Nanobody substitutions against a Sinomonas atrocyanea lipoprotein

The target is a lipoprotein from Sinomonas atrocyanea, possibly just one domain of it. Its site combines several helices with adjoining loops.

Target sequence: MLVPALLTAAALGLSGCSAQLSTKDSCAQYQSIEKNVSTLGGTPSSSQVSGVASQMGTLAQKASDDVKKDIAAIAEGLEGYANGDQSALSTSKVSGAVSHLHTVCSAG

Starting nanobody: QVQLVESGGGLVQAGGSLRLSCAASGSISNILLMGWYRQAPGKERELVAAINSDGKTNYADSVKGRFTISRDNAKNTVYLQMNSLKPEDTAVYYCNFLTLSLSSGDGLITDYWGKGTPVTVSS

Co-folded model of the target and the binder:
């Protein structure tokens, strides 16, 4: 028996619904990227920062709506910095995103 | 707990020079950007100079040609050589380090600020 109410599963392709991470899993993957950052050394190169930006961008595409925009803003700031824009990580957009992610993902 | 400690400020006559330095007092890693900001009484804090992890520099127009920023990555220290000082350079100078995260409680991107060192340029 089933539930057609789940329904719209069809329209959903289904693929959209099953592809998006929960907020909890989005935070876990974000925190995994944070952990990997500790392996960059004392003075990360522009290419290493760009690699972190790529990981964040990939996560942003599948992250829950609660954190998706924050992760994307961080990815954009990291890539801007890696491309030579020294102000890219010092914007209110990036600092707000980092703060909001910290709040959401620490709530546990 | 990381604290940034500035030194080298003080009173100097117009035309003179000062060299500021700033170092972290704790374990710190992954420093992307080191910078100097200044705030004169009644004014907003403004960027003076910044230097990124690749050594590329950025200066406020008002200090270009007179100030030089440099960093020593092995010592996690930033310097500001200030030449041809003018009374308009009078301010409290703050260092700022922008990092990719340390552990727990910090976000991925974290700012550290010094307490400031006053610079007074007399005519």
């Amino acid at each position: 028996m089933l539930v057609p109410a789940l329904l719209t599963a069809a329209a959903l392709g289904l693929s959209g619904c099953s592809a998006q991470l929960s907020t909890k899993d989005s935070c876990a993957q974000y925190q995994s990227i944070e952990k990997n950052v500790s392996t960059l050394g004392g003075t990360p190169s522009s290419s290493q920062v760009s690699g972190v930006a790529s990981q964040m961008g990939t996560l942003a595409q599948k992250a829950s709506d609660d954190v998706k925009k924050d992760i994307a803003a961080i990815a954009e700031g990291l890539e801007g910095y890696a491309n030579g824009d020294q102000s890219a990580l010092s914007t209110s957009k990036v600092s707000g995103a980092v703060s909001h992610l910290h709040t959401v993902c620490s709530a546990g | 707990q990381v604290q940034l400690v500035e030194s080298g400020g003080g009173l100097v006559q117009a035309g003179g020079s000062l060299r500021l330095s700033c170092a972290a007092s704790g374990s710190i890693s992954n420093i992307l950007l080191m910078g100097w900001y200044r705030q004169a009484p009644g004014k907003e804090r403004e960027l003076v100079a910044a230097i990124n992890s690749d050594g590329k520099t950025n200066y406020a127009d008002s200090v270009k040609g007179r100030f030089t920023i440099s960093r020593d990555n092995a010592k996690n220290t930033v310097y500001l050589q200030m030449n041809s000082l003018k009374p308009e350079d009078t301010a409290v100078y703050y260092c700022n380090f922008l990092t990719l995260s340390l552990s727990s409680g910090d976000g991925l991107i974290t700012d550290y600020w010094g307490k400031g060192t006053p610079v007074t340029v007399s005519s």

Numbering is sequential along each chain, with no antibody scheme. The target's helices contribute residues such as Y30, E34, V37, S46 and Y81, and its loops include G42, P44, Q86 and L89. Nothing here is measured: all structures and effects on binding come from a structure prediction model.

Each candidate is compared with the parent sequence, the best design so far. Substitutions are always in the binder, whose binding loops are CDR1, CDR2 and CDR3.

1. Q: What does D106E do in CDR3? A: Predicted binding is stronger. Neither aspartate nor the longer glutamate keeps a steady contact with the target, so the contacts leave the gain unexplained. D106E enters the parent sequence.

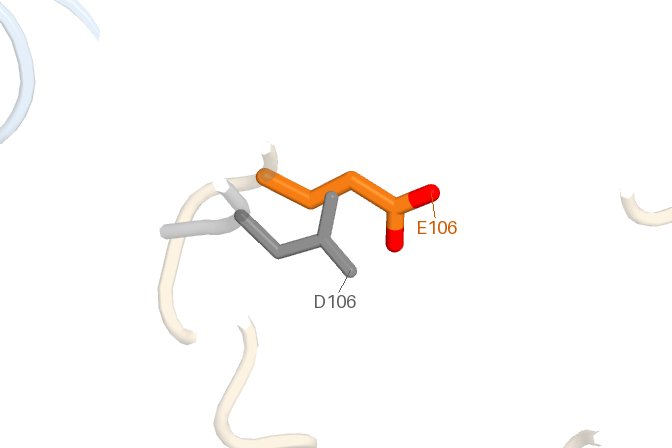
D106E, with no target residue near enough to draw; close-ups show old side chains gray, new ones orange and target residues blue. Dashes in these pictures mark polar contacts in a single prediction; some don't hold up in repeat predictions, and the text doesn't count them.

2. Q: How does N52D in CDR2 fare? A: It brings a large predicted loss. Aspartate lies against target Y81 and Q86 just as asparagine does, and binder L100 adds contact with target L78. The new charge may be poorly accommodated in this parent, though the contacts show no clear cause.

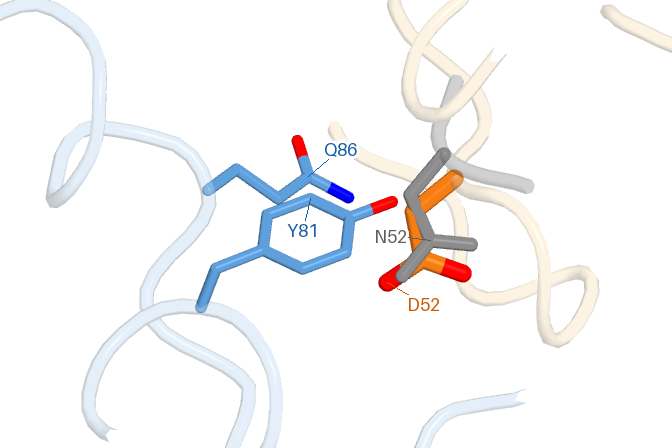
N52D beside target Y81 and Q86.

3. Q: What follows from D54Y in CDR2? A: The candidate is predicted to bind more weakly. Aspartate hydrogen-bonds to the backbone and side chain of target S46, whereas tyrosine rests against S46 and bonds to the target Y81 backbone. Binder L102 and L108 also lose target E34. New contacts elsewhere apparently fail to compensate.

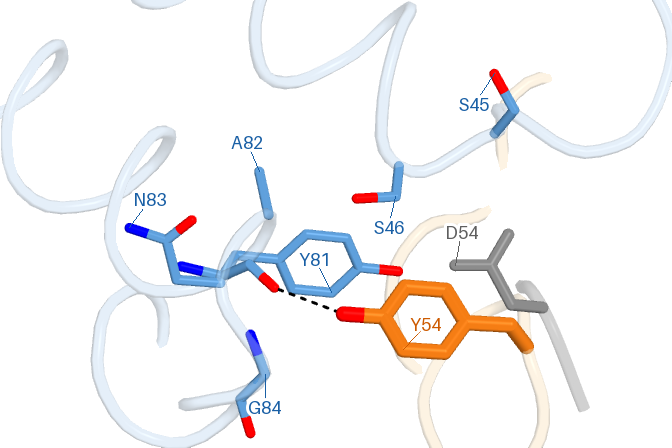
D54Y with target S45, S46, Y81 and neighbors.

4. Q: What about D54E/G107F, in CDR2 and CDR3? A: Predicted affinity is much lower, and the model finds no reliable pose. Glutamate lengthens the side chain that bonds to target S46, while phenylalanine adds bulk where glycine only grazes target V98. Either could be responsible.

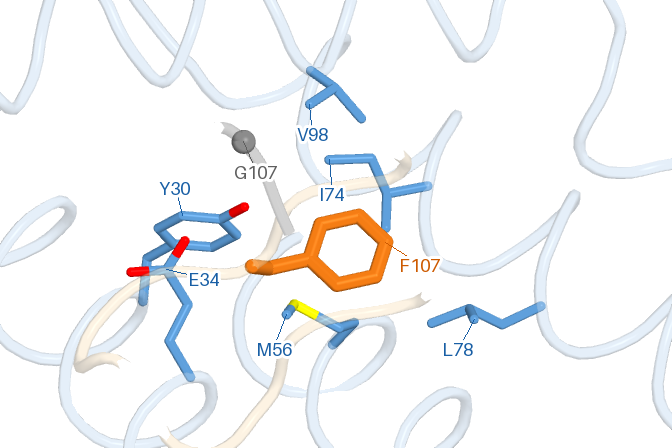
G107F overlaid on the parent pose, among target residues including Y30, E34 and V98.

5. Q: How does L32N/N58D, in CDR1 and CDR2, compare? A: The predicted effect is strongly negative, with the binder's placement uncertain. Leucine 32 nestles against target P44 and Y81, a surface that polar asparagine probably suits less well. Binder N58 merely brushes target Q86, but its new charge could also contribute.

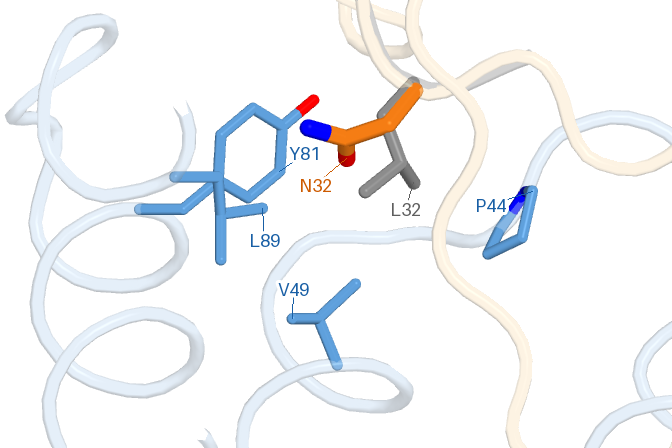
L32N overlaid on the parent pose, with target P44, V49, Y81 and L89.

6. Q: What does N58L do in CDR2? A: Predicted binding is far weaker. Both side chains make only glancing contact with target Q86, which does not explain so large a loss. Asparagine may help support the binder's own loop.

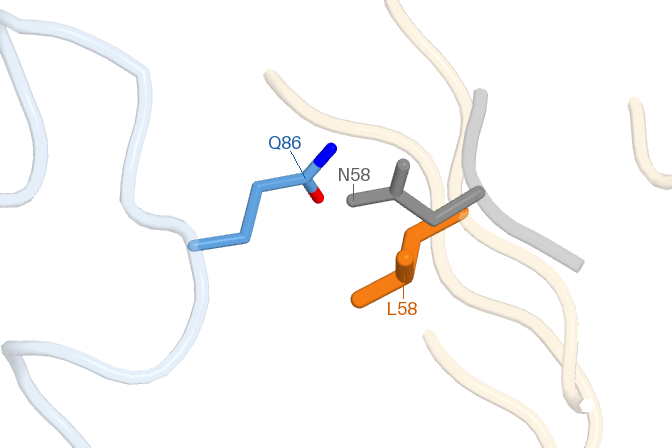
N58L near target Q86.

7. Q: What happens with L100W in CDR3? A: A large loss is predicted, and no pose is convincing. Leucine makes hydrophobic contact with target V37, and the much larger tryptophan probably cannot fit the same space.

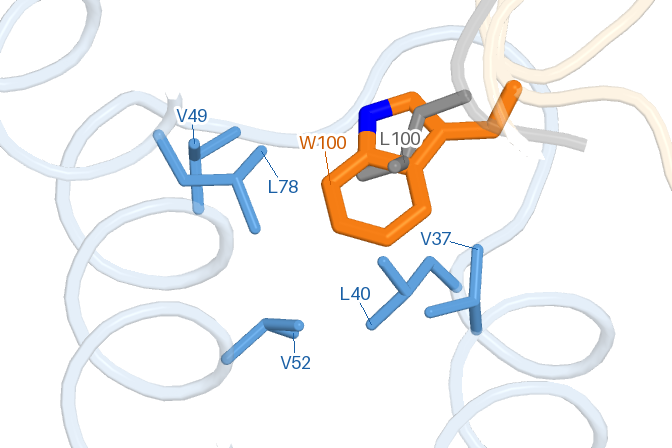
L100W with target V37, L40, V49, V52 and L78.

8. Q: How does the CDR2 pair D54A/K56D fare? A: It is predicted to bind much more weakly, without a dependable pose. Alanine cannot make aspartate's side-chain hydrogen bonds to target S46. K56D reverses the charge of a residue whose backbone bonds to target Q86. Their effects cannot be separated.

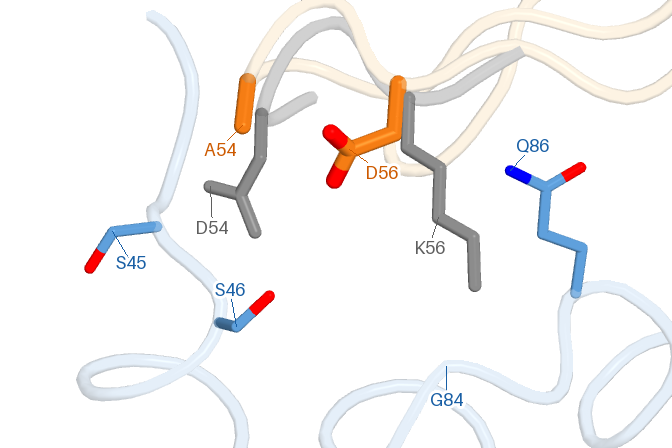
D54A/K56D overlaid on the parent pose, with target S45, S46, G84 and Q86.

9. Q: What comes of K56S/S104L, in CDR2 and CDR3? A: Predicted affinity is far lower, and the complex is left unresolved. Serine could in principle keep the backbone bond from position 56 to target Q86, and binder S104 has no lasting target contact to lose. The contacts single out neither substitution.

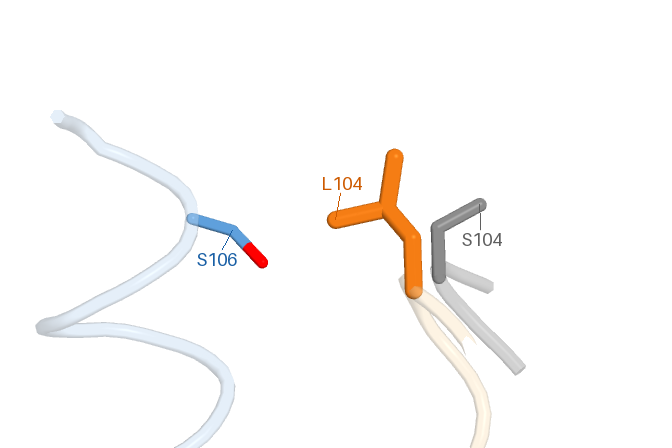
S104L overlaid on the parent pose, near target S106.

10. Q: What does L98I/L102G do in CDR3? A: The predicted effect is positive. Isoleucine keeps leucine's contact with target L89 and adds S90. Glycine gives up packing against target E34, only skimming E34, V37 and S38. Meanwhile binder L108 reaches target M56, and binder I109 reaches target L78. The loop may settle better onto this hydrophobic surface, though neither substitution can take sole credit. Both join the parent sequence.

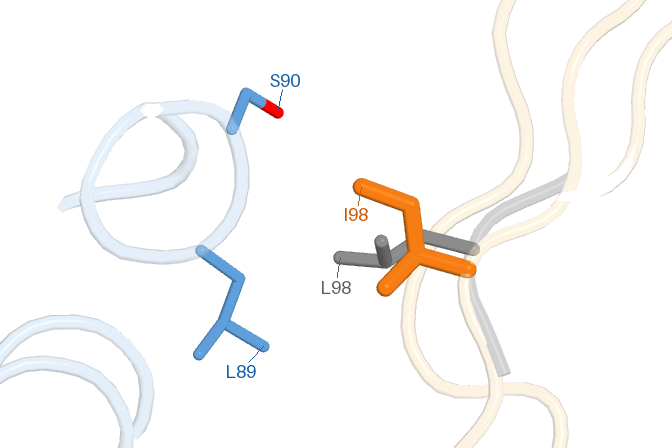
L98I beside target L89 and S90.

11. Q: How does N52D fare in this parent sequence? A: Predicted affinity is higher. Aspartate stays against target Y81 and turns asparagine's packing on Q86 into a hydrogen bond, while binder I109 picks up target L89. That bond is absent in candidate 2, so the altered CDR3 may position the binder to use the carboxylate. N52D is kept.

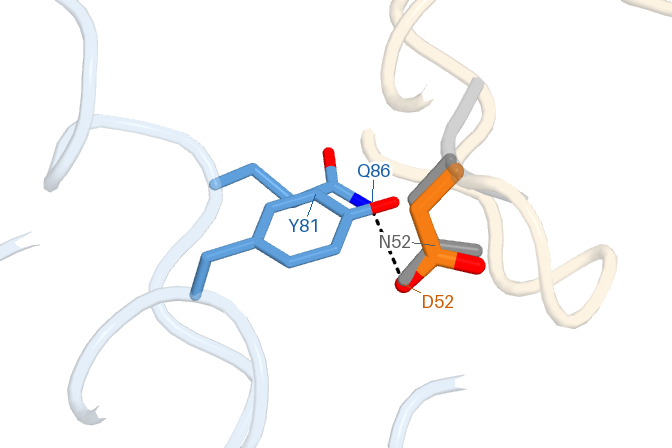
N52D with target Y81 and Q86.

12. Q: What about S103Y in CDR3? A: Predicted binding is essentially unchanged. Neither serine nor tyrosine engages the target steadily, so the ring seems to add little. The parent sequence keeps serine.

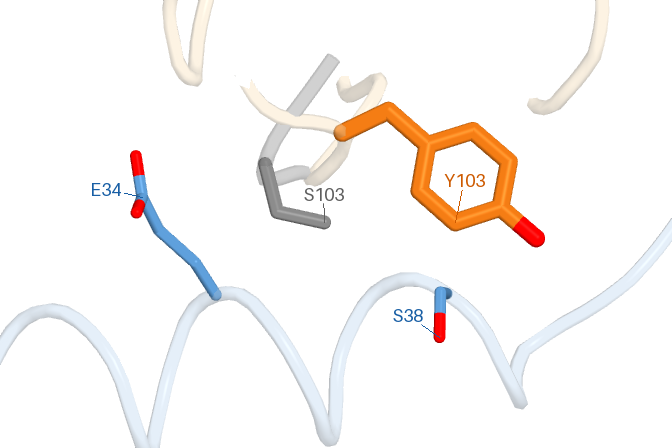
S103Y near target E34 and S38.

13. Q: What follows from L100G in CDR3? A: The predicted loss is large. The binder adopts a different pose, with glycine just brushing target Q29 in place of leucine's contact with V37. Together with candidate 7, this suggests that the position needs a hydrophobic side chain of moderate size.

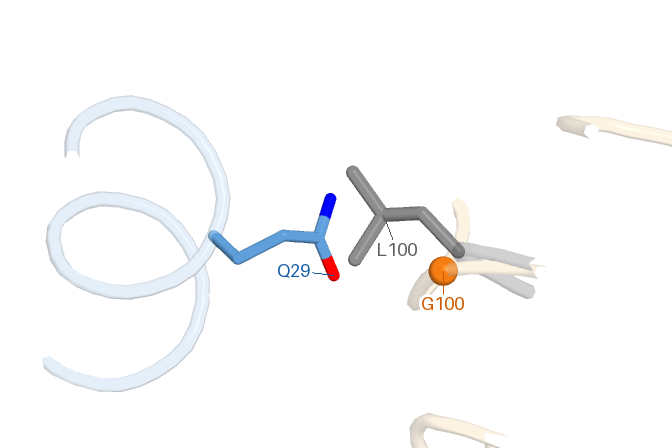
L100G near target Q29, with the old binder overlaid on the new pose.

14. Q: What does T110V do in CDR3? A: Predicted affinity stays about level. Neither side chain holds a target contact. Binder L108 gains a backbone hydrogen bond to target Y30 while binder I109 loses target L89, changes that may offset each other. Threonine stays.

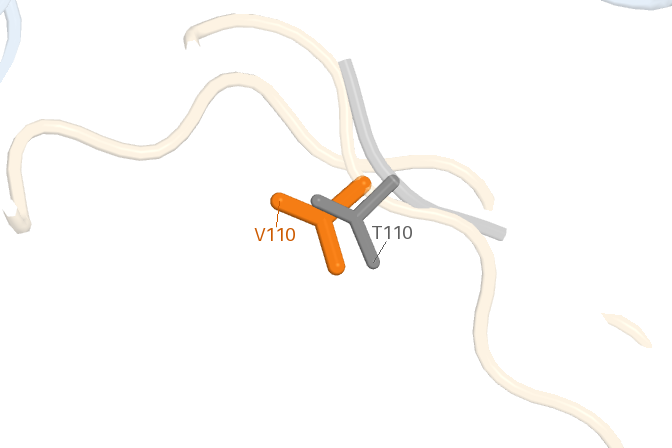
T110V, with no target residue near enough to draw.

15. Q: How does L108V in CDR3 compare? A: It is predicted to bind more weakly. Leucine spans target Y30, E34, V37 and M56. Valine keeps Y30 and M56, adding I74 and a backbone bond to Y30, but loses E34 and V37. Leucine's longer reach appears to matter more.

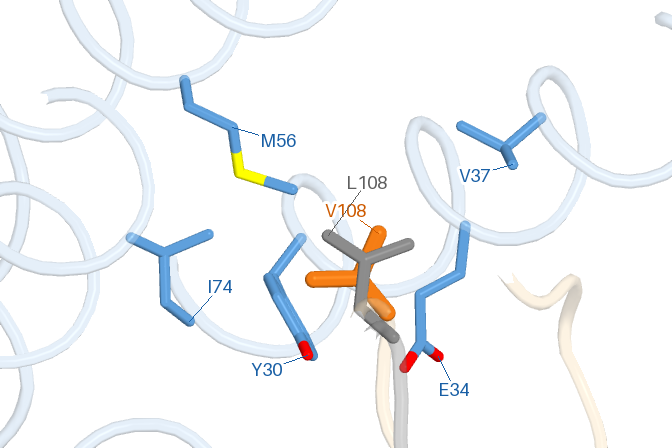
L108V among target Y30, E34, V37, M56 and I74.

16. Q: What happens with L33I in CDR1? A: The predicted effect is negative. Isoleucine retains leucine's contact with target Q86 and adds Y81, and the backbone of binder G105 bonds to target H102. These additions do not explain a loss; branching nearer the backbone may suit the loop less well.

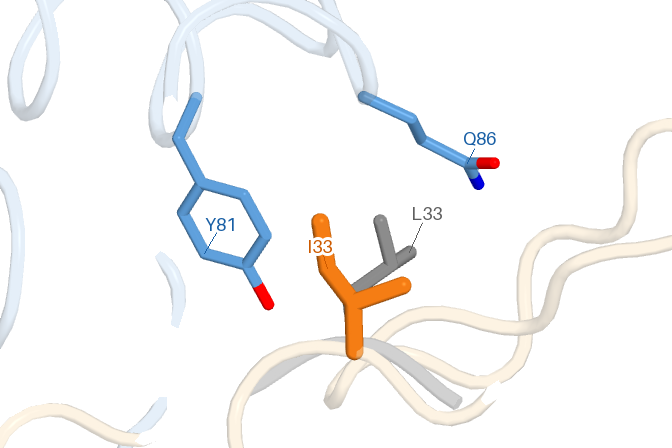
L33I beside target Y81 and Q86.

17. Q: What does D54S do in CDR2? A: Predicted binding is weaker. Serine keeps none of aspartate's hydrogen bonding or packing with target S46, and binder L32 loses target V49, although binder L108 gains a backbone bond to target Y30. As in candidate 3, giving up the bonds to S46 is the likely cost.

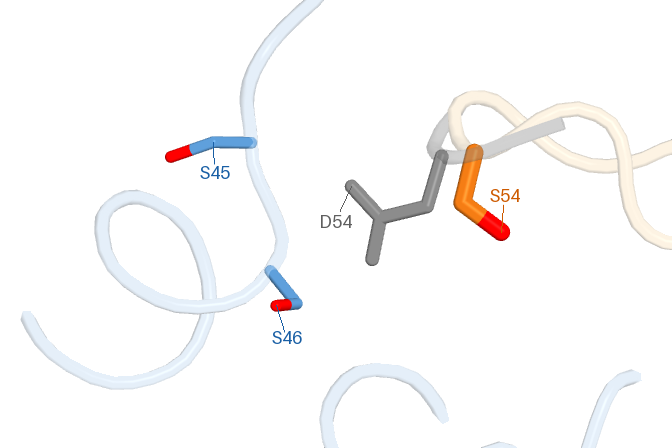
D54S near target S45 and S46.

18. Q: How does I98E in CDR3 fare? A: Predicted affinity is lower. Glutamate still touches target L89, as isoleucine does, but binder L32 loses target V49 and binder I109 loses target L78. A charge beside this hydrophobic patch probably loosens the surrounding packing.

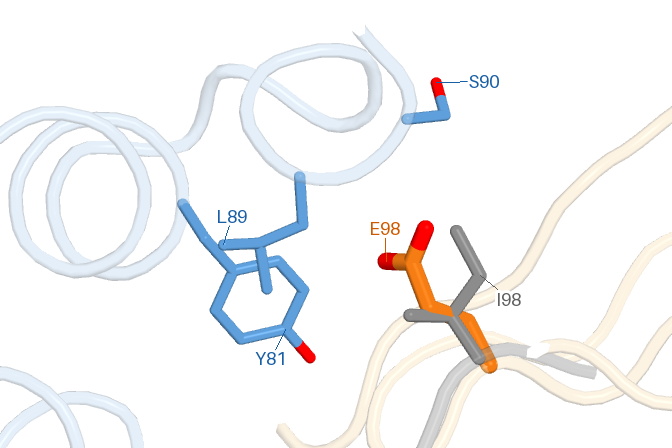
I98E with target Y81, L89 and S90.

The best design overall is candidate 11, carrying N52D/L98I/L102G/D106E. It has a confidently modelled interface and is predicted to bind much more tightly than the starting nanobody.

Final sequence: QVQLVESGGGLVQAGGSLRLSCAASGSISNILLMGWYRQAPGKERELVAAIDSDGKTNYADSVKGRFTISRDNAKNTVYLQMNSLKPEDTAVYYCNFITLSGSSGEGLITDYWGKGTPVTVSS

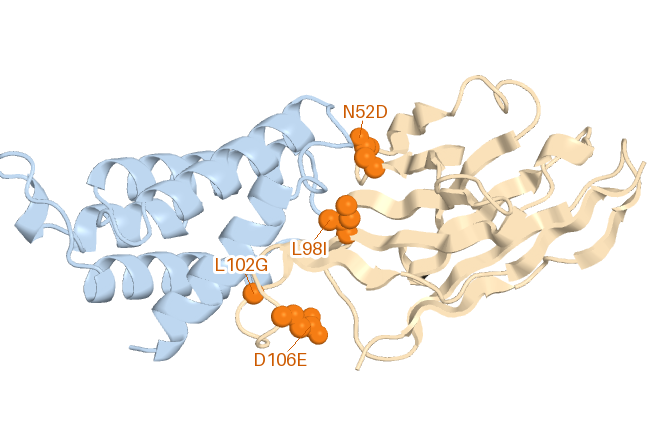
The final complex, with the target pale blue, the binder pale orange and side chains that differ from the start as orange spheres.

Against this target, the predictions favor aliphatic side chains on the hydrophobic surface. In CDR3, that means I98 against target L89, L100 against V37, and the full length of L108 across Y30, E34, V37 and M56. Binder I109 covers target L78, L89 and V98, and binder L32 meets target P44, V49 and Y81, although neither is varied alone.

Polar contacts complete the interface. The predictions favor aspartate at binder position 54 for hydrogen bonding to target S46, and at 52 for bonding to Q86, the latter only with L98I/L102G present. Binder N30, S53 and N73, all untested, hydrogen-bond to the target's G42 to P44 stretch.

The predictions disfavor tryptophan or glycine at 100, a shorter side chain at 108, glutamate at 98, tyrosine or serine at 54, isoleucine at 33 and leucine at 58. Substitutions at 103 and 110 make little predicted difference, yet those at 58 and 106 show that a position with little or no target contact can still matter.